# Design review of a minibinder against CheW

The target is the chemotaxis protein CheW from Burkholderiales.

Target sequence: MTALSVIEQQAVETAAPREVLTCRLGAEAYAIDILAVQEIRRQEPATRIANAPAHVLGVMNLRGVIVPIVDLRRQLGLPAESGTNTVTIVVNVDHRTVGLVVDAVSDVVALSAEQIQPRPSLGPQVDSDFIVGLAQVDGAEGQRLLLLVDLVLLLGEL

Starting minibinder sequence: MSKEKEEKLREQARKMLESGKIFGFLEGNYYIPLEVLVEFILEDAEFPYTKEEVKEVLKEVMNQ

Every structure and every effect on binding described here is a computational prediction, not a measurement.

1. I32V, in the binder's loop, is predicted to impair binding relative to the starting design, which remains the baseline. Ile32 rests against CheW's Ile49, Val59 and Ile66, whereas valine, one carbon smaller, reaches only Val59. The shorter side chain probably leaves part of this hydrophobic patch uncovered.

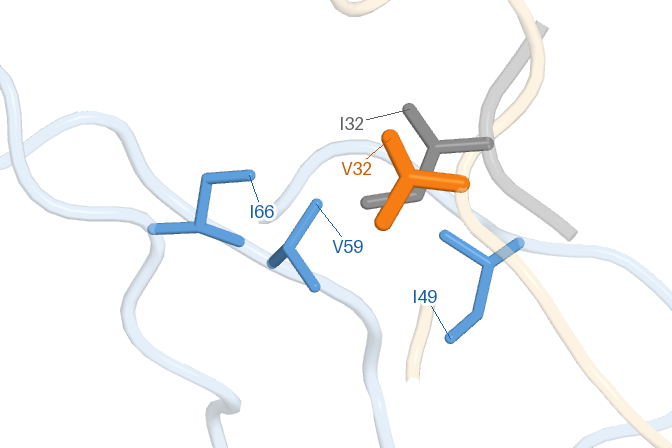
I32V, with the old side chain in gray, the new one in orange, and CheW's Ile49, Val59 and Ile66 in blue. Here and below, any dashes link polar atoms that lie close in one sampled model; the discussion ignores those that don't recur across predictions.

2. The mutant combining F25S and Y30E in the loop with V36I in helix 2 underperforms badly in silico. In the baseline, Phe25 covers CheW's Ile49, Val59, Ile66 and Pro68, Tyr30 lies along its Asn51, Ala52 and Pro53, and Val36 meets its Thr47. The mutant cannot be placed reliably on the target. Trading two aromatic rings for polar groups is a plausible cause, though no replacement is tested alone.

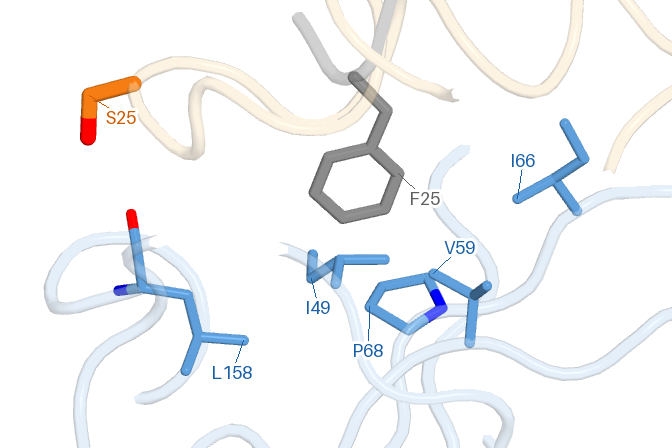
F25S laid onto the earlier pose, beside CheW's Ile49, Val59, Ile66 and Pro68.

3. F23D, in helix 1, gives a poorer predicted binder. Phe23 contacts CheW's Pro68, Arg96 and Val98. Aspartate keeps Pro68 and forms a salt bridge with Arg96 but loses Val98, and the binder's Phe25 slips off CheW's Ile66. The charge pair apparently does not repay the lost nonpolar contact.

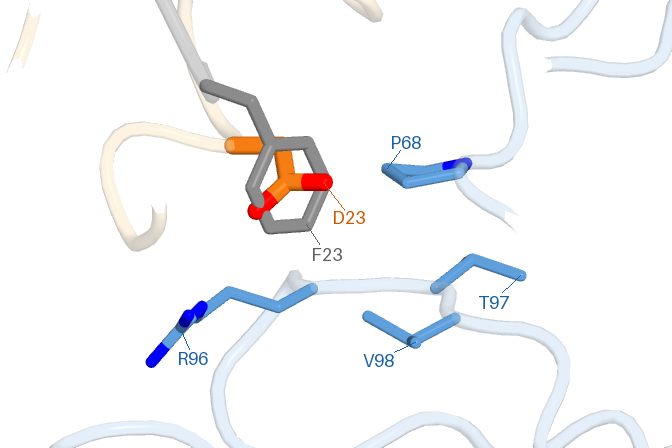
F23D with CheW's Pro68, Arg96, Thr97 and Val98.

4. K15R, in helix 1, leaves predicted binding essentially unchanged and is not kept. Lys15 donates a hydrogen bond to the backbone of CheW's Arg63, while arginine only grazes the neighbouring Gly64. That bond therefore seems to contribute little.

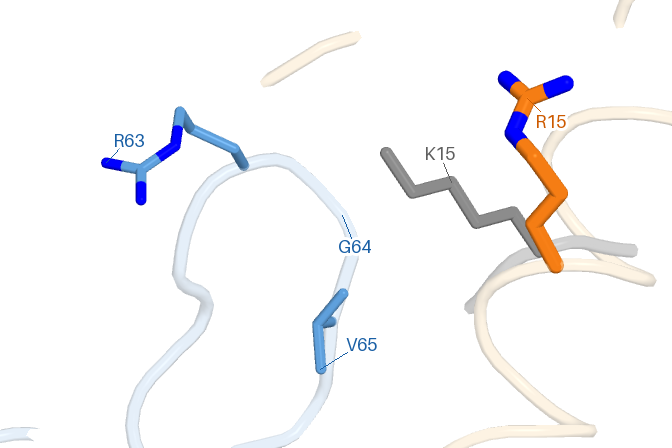
K15R near CheW's Arg63, Gly64 and Val65.

5. With S19I, in helix 1, the modelled interaction gets much weaker. Ser19 sits against CheW's Val65 and hydrogen-bonds to the backbone of its Ile66, while the mutant has no dependable bound arrangement. Isoleucine lacks the hydroxyl and adds branched bulk, which probably prevents a close approach to this strand.

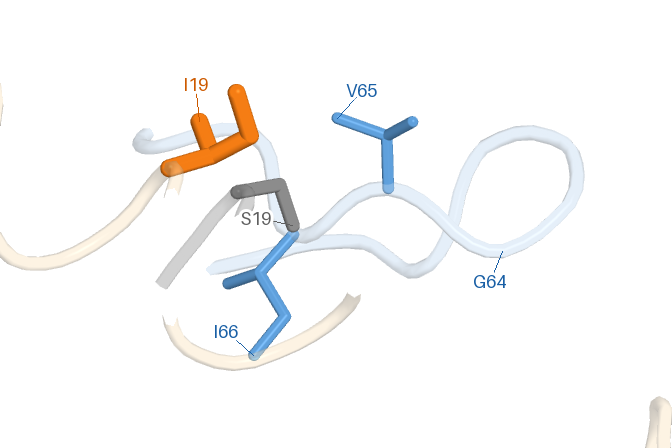
S19I beside CheW's Gly64, Val65 and Ile66.

6. K15E and I22V in helix 1, together with D44E in helix 2, have a negative predicted effect. Glu15 has no stable partner, and Val22 only brushes CheW's His95 and Arg96, where Ile22 leans on Arg96. Asp44 hydrogen-bonds to CheW's Asn61 and Gly64 backbone, but the longer Glu44 lies against its Arg63 instead. The binder also shifts, and its Phe25 leaves CheW's Ile66. The lost aspartate bonds may matter, but the three effects cannot be separated.

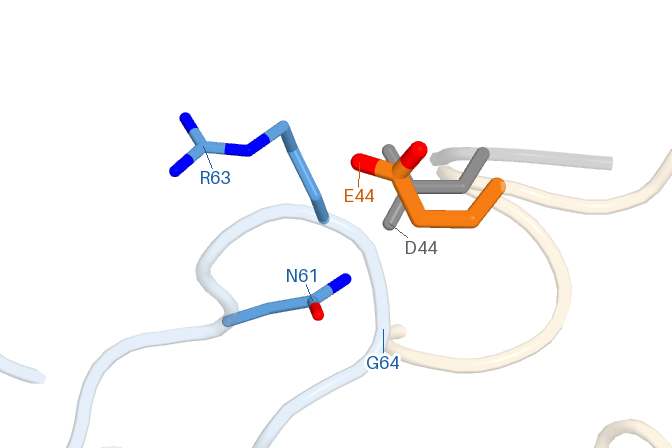
D44E with CheW's Asn61, Arg63 and Gly64.

7. G20Y and I22H in helix 1, with Y31F in the loop, perform about as well as the baseline in silico and are not adopted. Tyr20 settles on CheW's Ile66, which glycine hardly reaches, but the binder's Phe25 loses that same partner. His22 has only glancing contact with CheW's His95 and Arg96, and binder position 31 stays peripheral. Gains and losses may cancel.

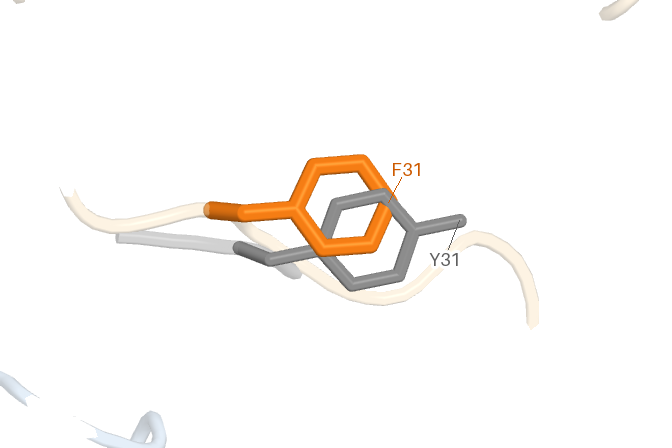
Y31F, with no CheW residue close enough to be drawn.

8. Y31K, in the loop, is predicted to improve binding, and this mutant becomes the baseline. Tyr31 skims CheW's Ile49 and Ala50, and lysine skims only Ile49. These marginal contacts do not explain the gain.

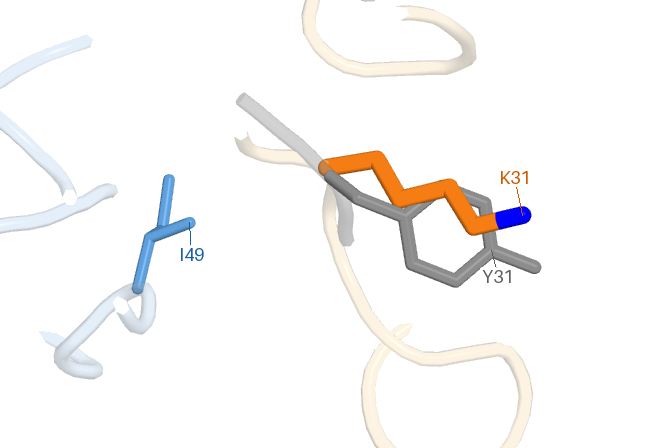
Y31K near CheW's Ile49.

9. L37Y, F40Q and E43Y, all in helix 2, make a far poorer predicted binder. In the baseline, Leu37 scarcely meets CheW's Ile66, Phe40 spans its Val59, Met60 and Asn61, and both Glu43 and the Phe40 backbone hydrogen-bond to that Asn61. No trustworthy pose emerges for the mutant. Losing the phenyl ring could be responsible, as could either new tyrosine.

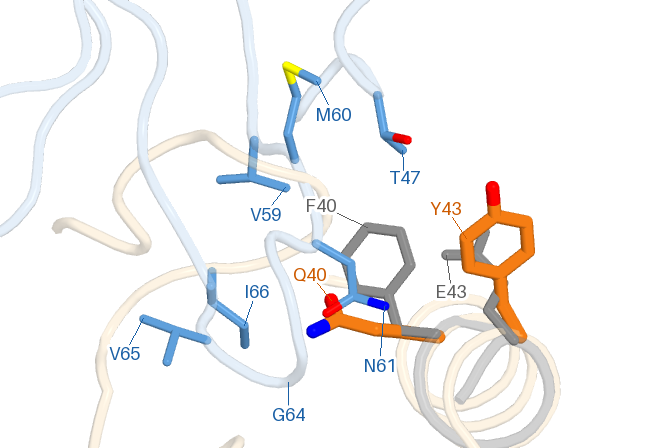
F40Q and E43Y laid onto the earlier pose, with CheW residues including Val59, Met60, Asn61 and Ile66.

10. For M16E, in helix 1, the predicted effect is strongly negative. Met16 lies over CheW's Gly64 and Ile66, and with glutamate the binder's placement becomes uncertain. The likely cost is burying a charge against a surface suited to a nonpolar side chain.

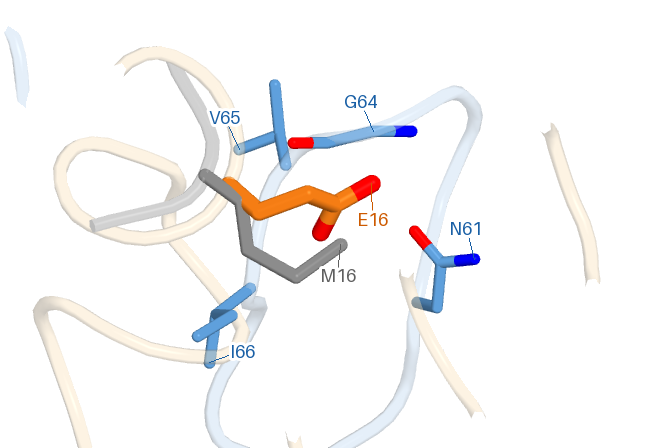
M16E laid onto the earlier pose, near CheW's Asn61, Gly64, Val65 and Ile66.

11. F40L, in helix 2, is predicted to impair binding severely. Leucine retains the backbone hydrogen bond and contact with CheW's Asn61 but no longer covers its Val59 and Met60. The binder's Glu43 and Asp44 both lose their bonds to Asn61, and its Met16 moves from CheW's Gly64 to Asn61 as its Lys15 meets Gly64. The ring appears both to cover the strand and to keep nearby polar groups aligned, so hydrophobicity alone seems insufficient.

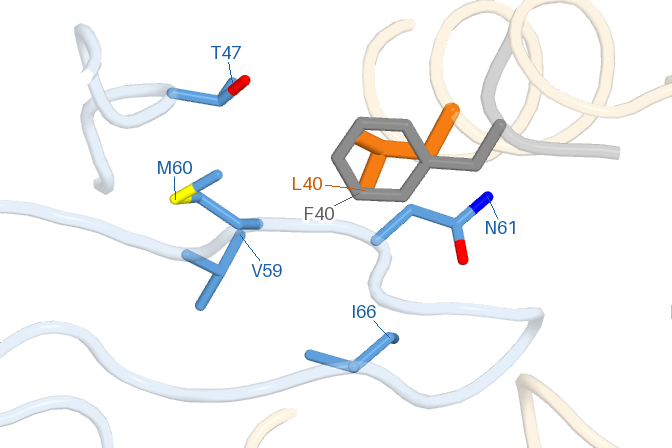
F40L with CheW's Thr47, Val59, Met60, Asn61 and Ile66.

12. K15R, now on the baseline carrying Y31K, has a neutral predicted effect and is not kept. This time arginine preserves lysine's hydrogen bond to the backbone of CheW's Arg63. The outcome is similar with or without that bond, which suggests it is dispensable.

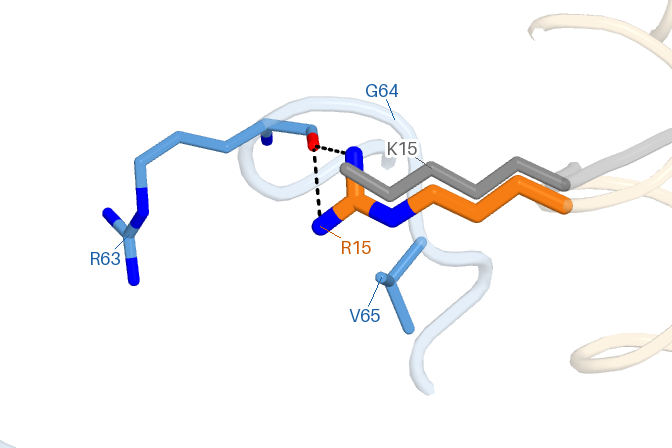
K15R beside CheW's Arg63, Gly64 and Val65.

13. With K15N, the modelled interaction stays about as strong, and the baseline retains lysine. The shorter asparagine gives up the bond to CheW's Arg63 and makes no lasting contact with the target. This helix 1 position appears tolerant of different polar side chains.

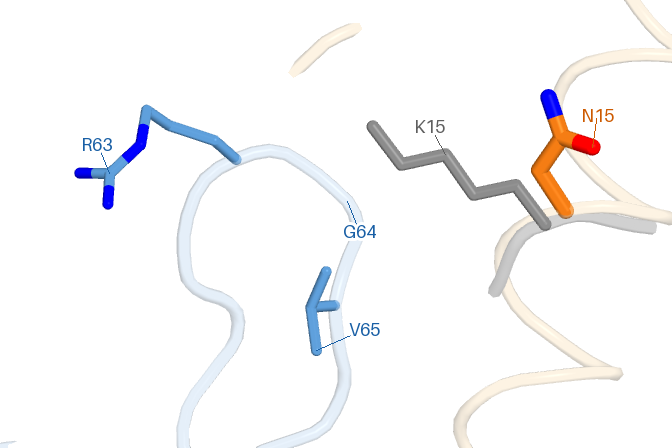
K15N beside CheW's Arg63, Gly64 and Val65.

14. The helix 1 mutant M16L outperforms the baseline in silico and takes its place. Leucine touches the same CheW residues as methionine, Gly64 and Ile66, while the binder's Ser19 and Phe40 gain packing against Ile66. A less flexible, still nonpolar side chain may seat both helices more snugly around that residue.

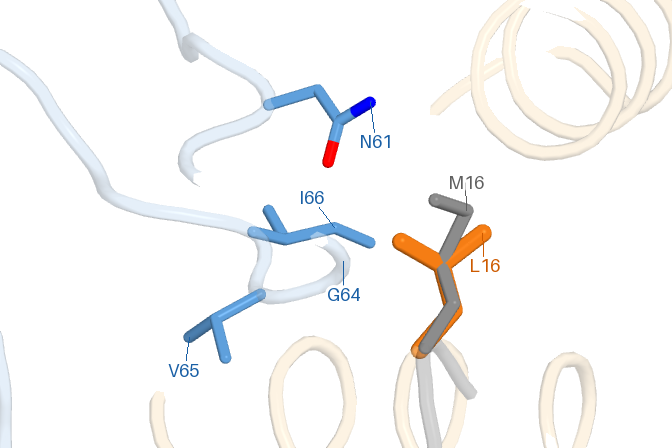
M16L with CheW's Asn61, Gly64, Val65 and Ile66.

15. I22R and F23N in helix 1, with F25V in the loop, give a better predicted binder, and all three enter the baseline. Where Ile22 leans on CheW's Arg96, Arg22 lies against its His95 and bonds to that residue's backbone. Asn23 gives up phenylalanine's contacts with CheW's Arg96 and Val98, keeps Pro68, adds Thr97, and hydrogen-bonds to the backbones of Ile66 and Thr97. Val25 holds on to CheW's Val59 and Pro68 and exchanges Ile49 for Ile66. Elsewhere, the binder's Tyr30 picks up Ile49, its Lys15 loses the Arg63 bond, and its Ser19 loses its packing against Ile66. Bonds to the target's backbone plausibly outweigh the lost aromatic surface, but the credit belongs to the set.

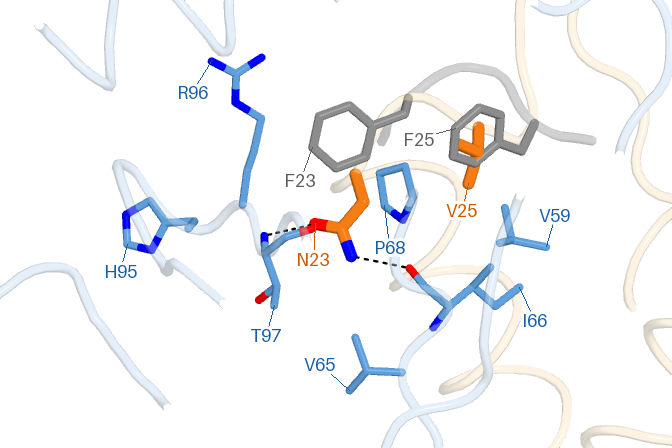
F23N and F25V, with the old binder laid onto the new pose, among CheW residues including Val59, Ile66, Pro68 and Thr97.

16. R22M in helix 1, Y30F in the loop and F40Y in helix 2 together underperform in silico. Methionine cannot make arginine's bond to the backbone of CheW's His95 and only grazes that region. Phe30 keeps tyrosine's partners and adds CheW's Asn51. Tyr40 gains hydrogen bonds to CheW's Thr47 and Val59 backbone but loses contact with its Ile66. The new bonds seemingly fail to offset the losses, although no single replacement can be blamed.

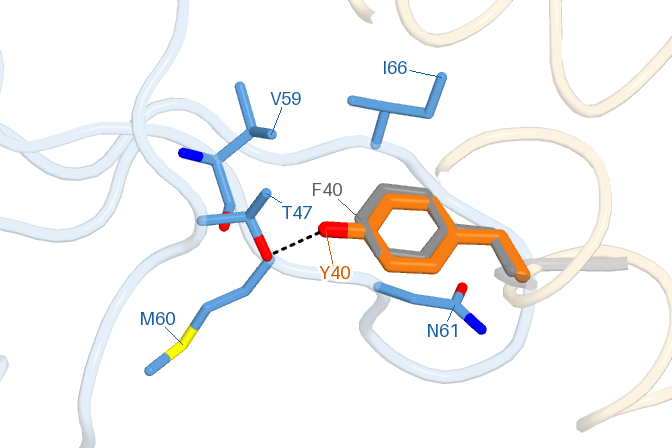
F40Y with CheW's Thr47, Val59, Met60, Asn61 and Ile66.

17. With L16Y in helix 1, V25A in the loop and V36S in helix 2, the modelled interaction gets far weaker. Tyr16 keeps leucine's partners and adds CheW's Asn61, and the binder's Asn29 gains contact with CheW's Asn51. However, Ala25 reaches only CheW's Pro68, losing Val59 and Ile66, and Ser36 retains little of valine's contact with its Thr47. Thinner nonpolar coverage is a reasonable explanation, though the bulky tyrosine may also contribute.

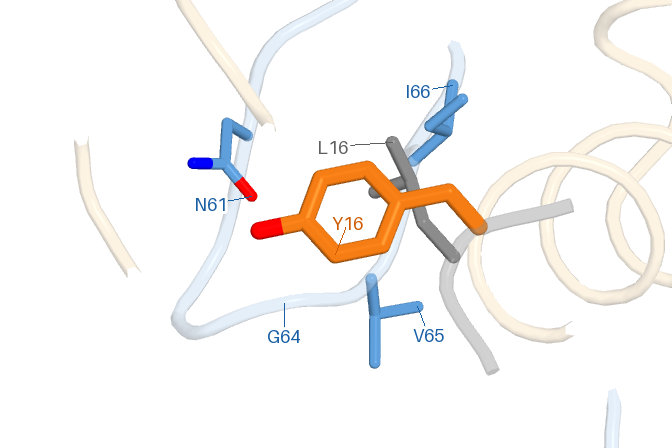
L16Y with CheW's Asn61, Gly64, Val65 and Ile66.

The best design overall is mutant 15, which carries M16L, I22R, F23N, F25V and Y31K. It is a far better predicted binder than the starting design, and its interface is modelled with confidence.

Final sequence: MSKEKEEKLREQARKLLESGKRNGVLEGNYKIPLEVLVEFILEDAEFPYTKEEVKEVLKEVMNQ

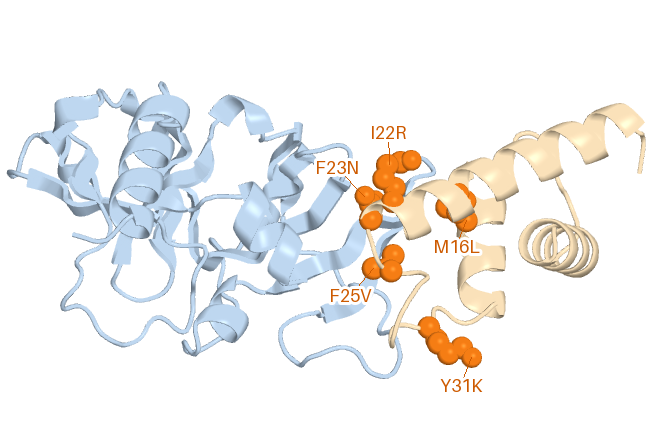
The final complex, with CheW in pale blue, the binder in pale orange, and side chains that differ from the start as orange spheres.

The predictions favor a binder that covers CheW's hydrophobic surface around Ile49, Val59, Ile66 and Pro68 and hydrogen-bonds to the nearby backbone. Single replacements give the clearest guidance for the binder: phenylalanine over leucine at 40, isoleucine over valine at 32, nonpolar leucine at 16, and a small hydrogen-bonding serine at 19. Lysine is favored over tyrosine at 31 for no evident structural reason, and position 15 is permissive.

Combined replacements give less certain support to the binder's Arg22 and Asn23 as partners for the target's backbone, Val25 and Val36 as nonpolar cover, and an aromatic ring at 30. The same holds for its Glu43 and Asp44, which bond to CheW's Asn61. The predictions disfavor an acidic side chain at binder position 16 or 23, branched bulk at 19, and smaller side chains at 32 or 40. An added salt bridge or hydrogen bond does not ensure better predicted binding when existing contacts are lost along with it.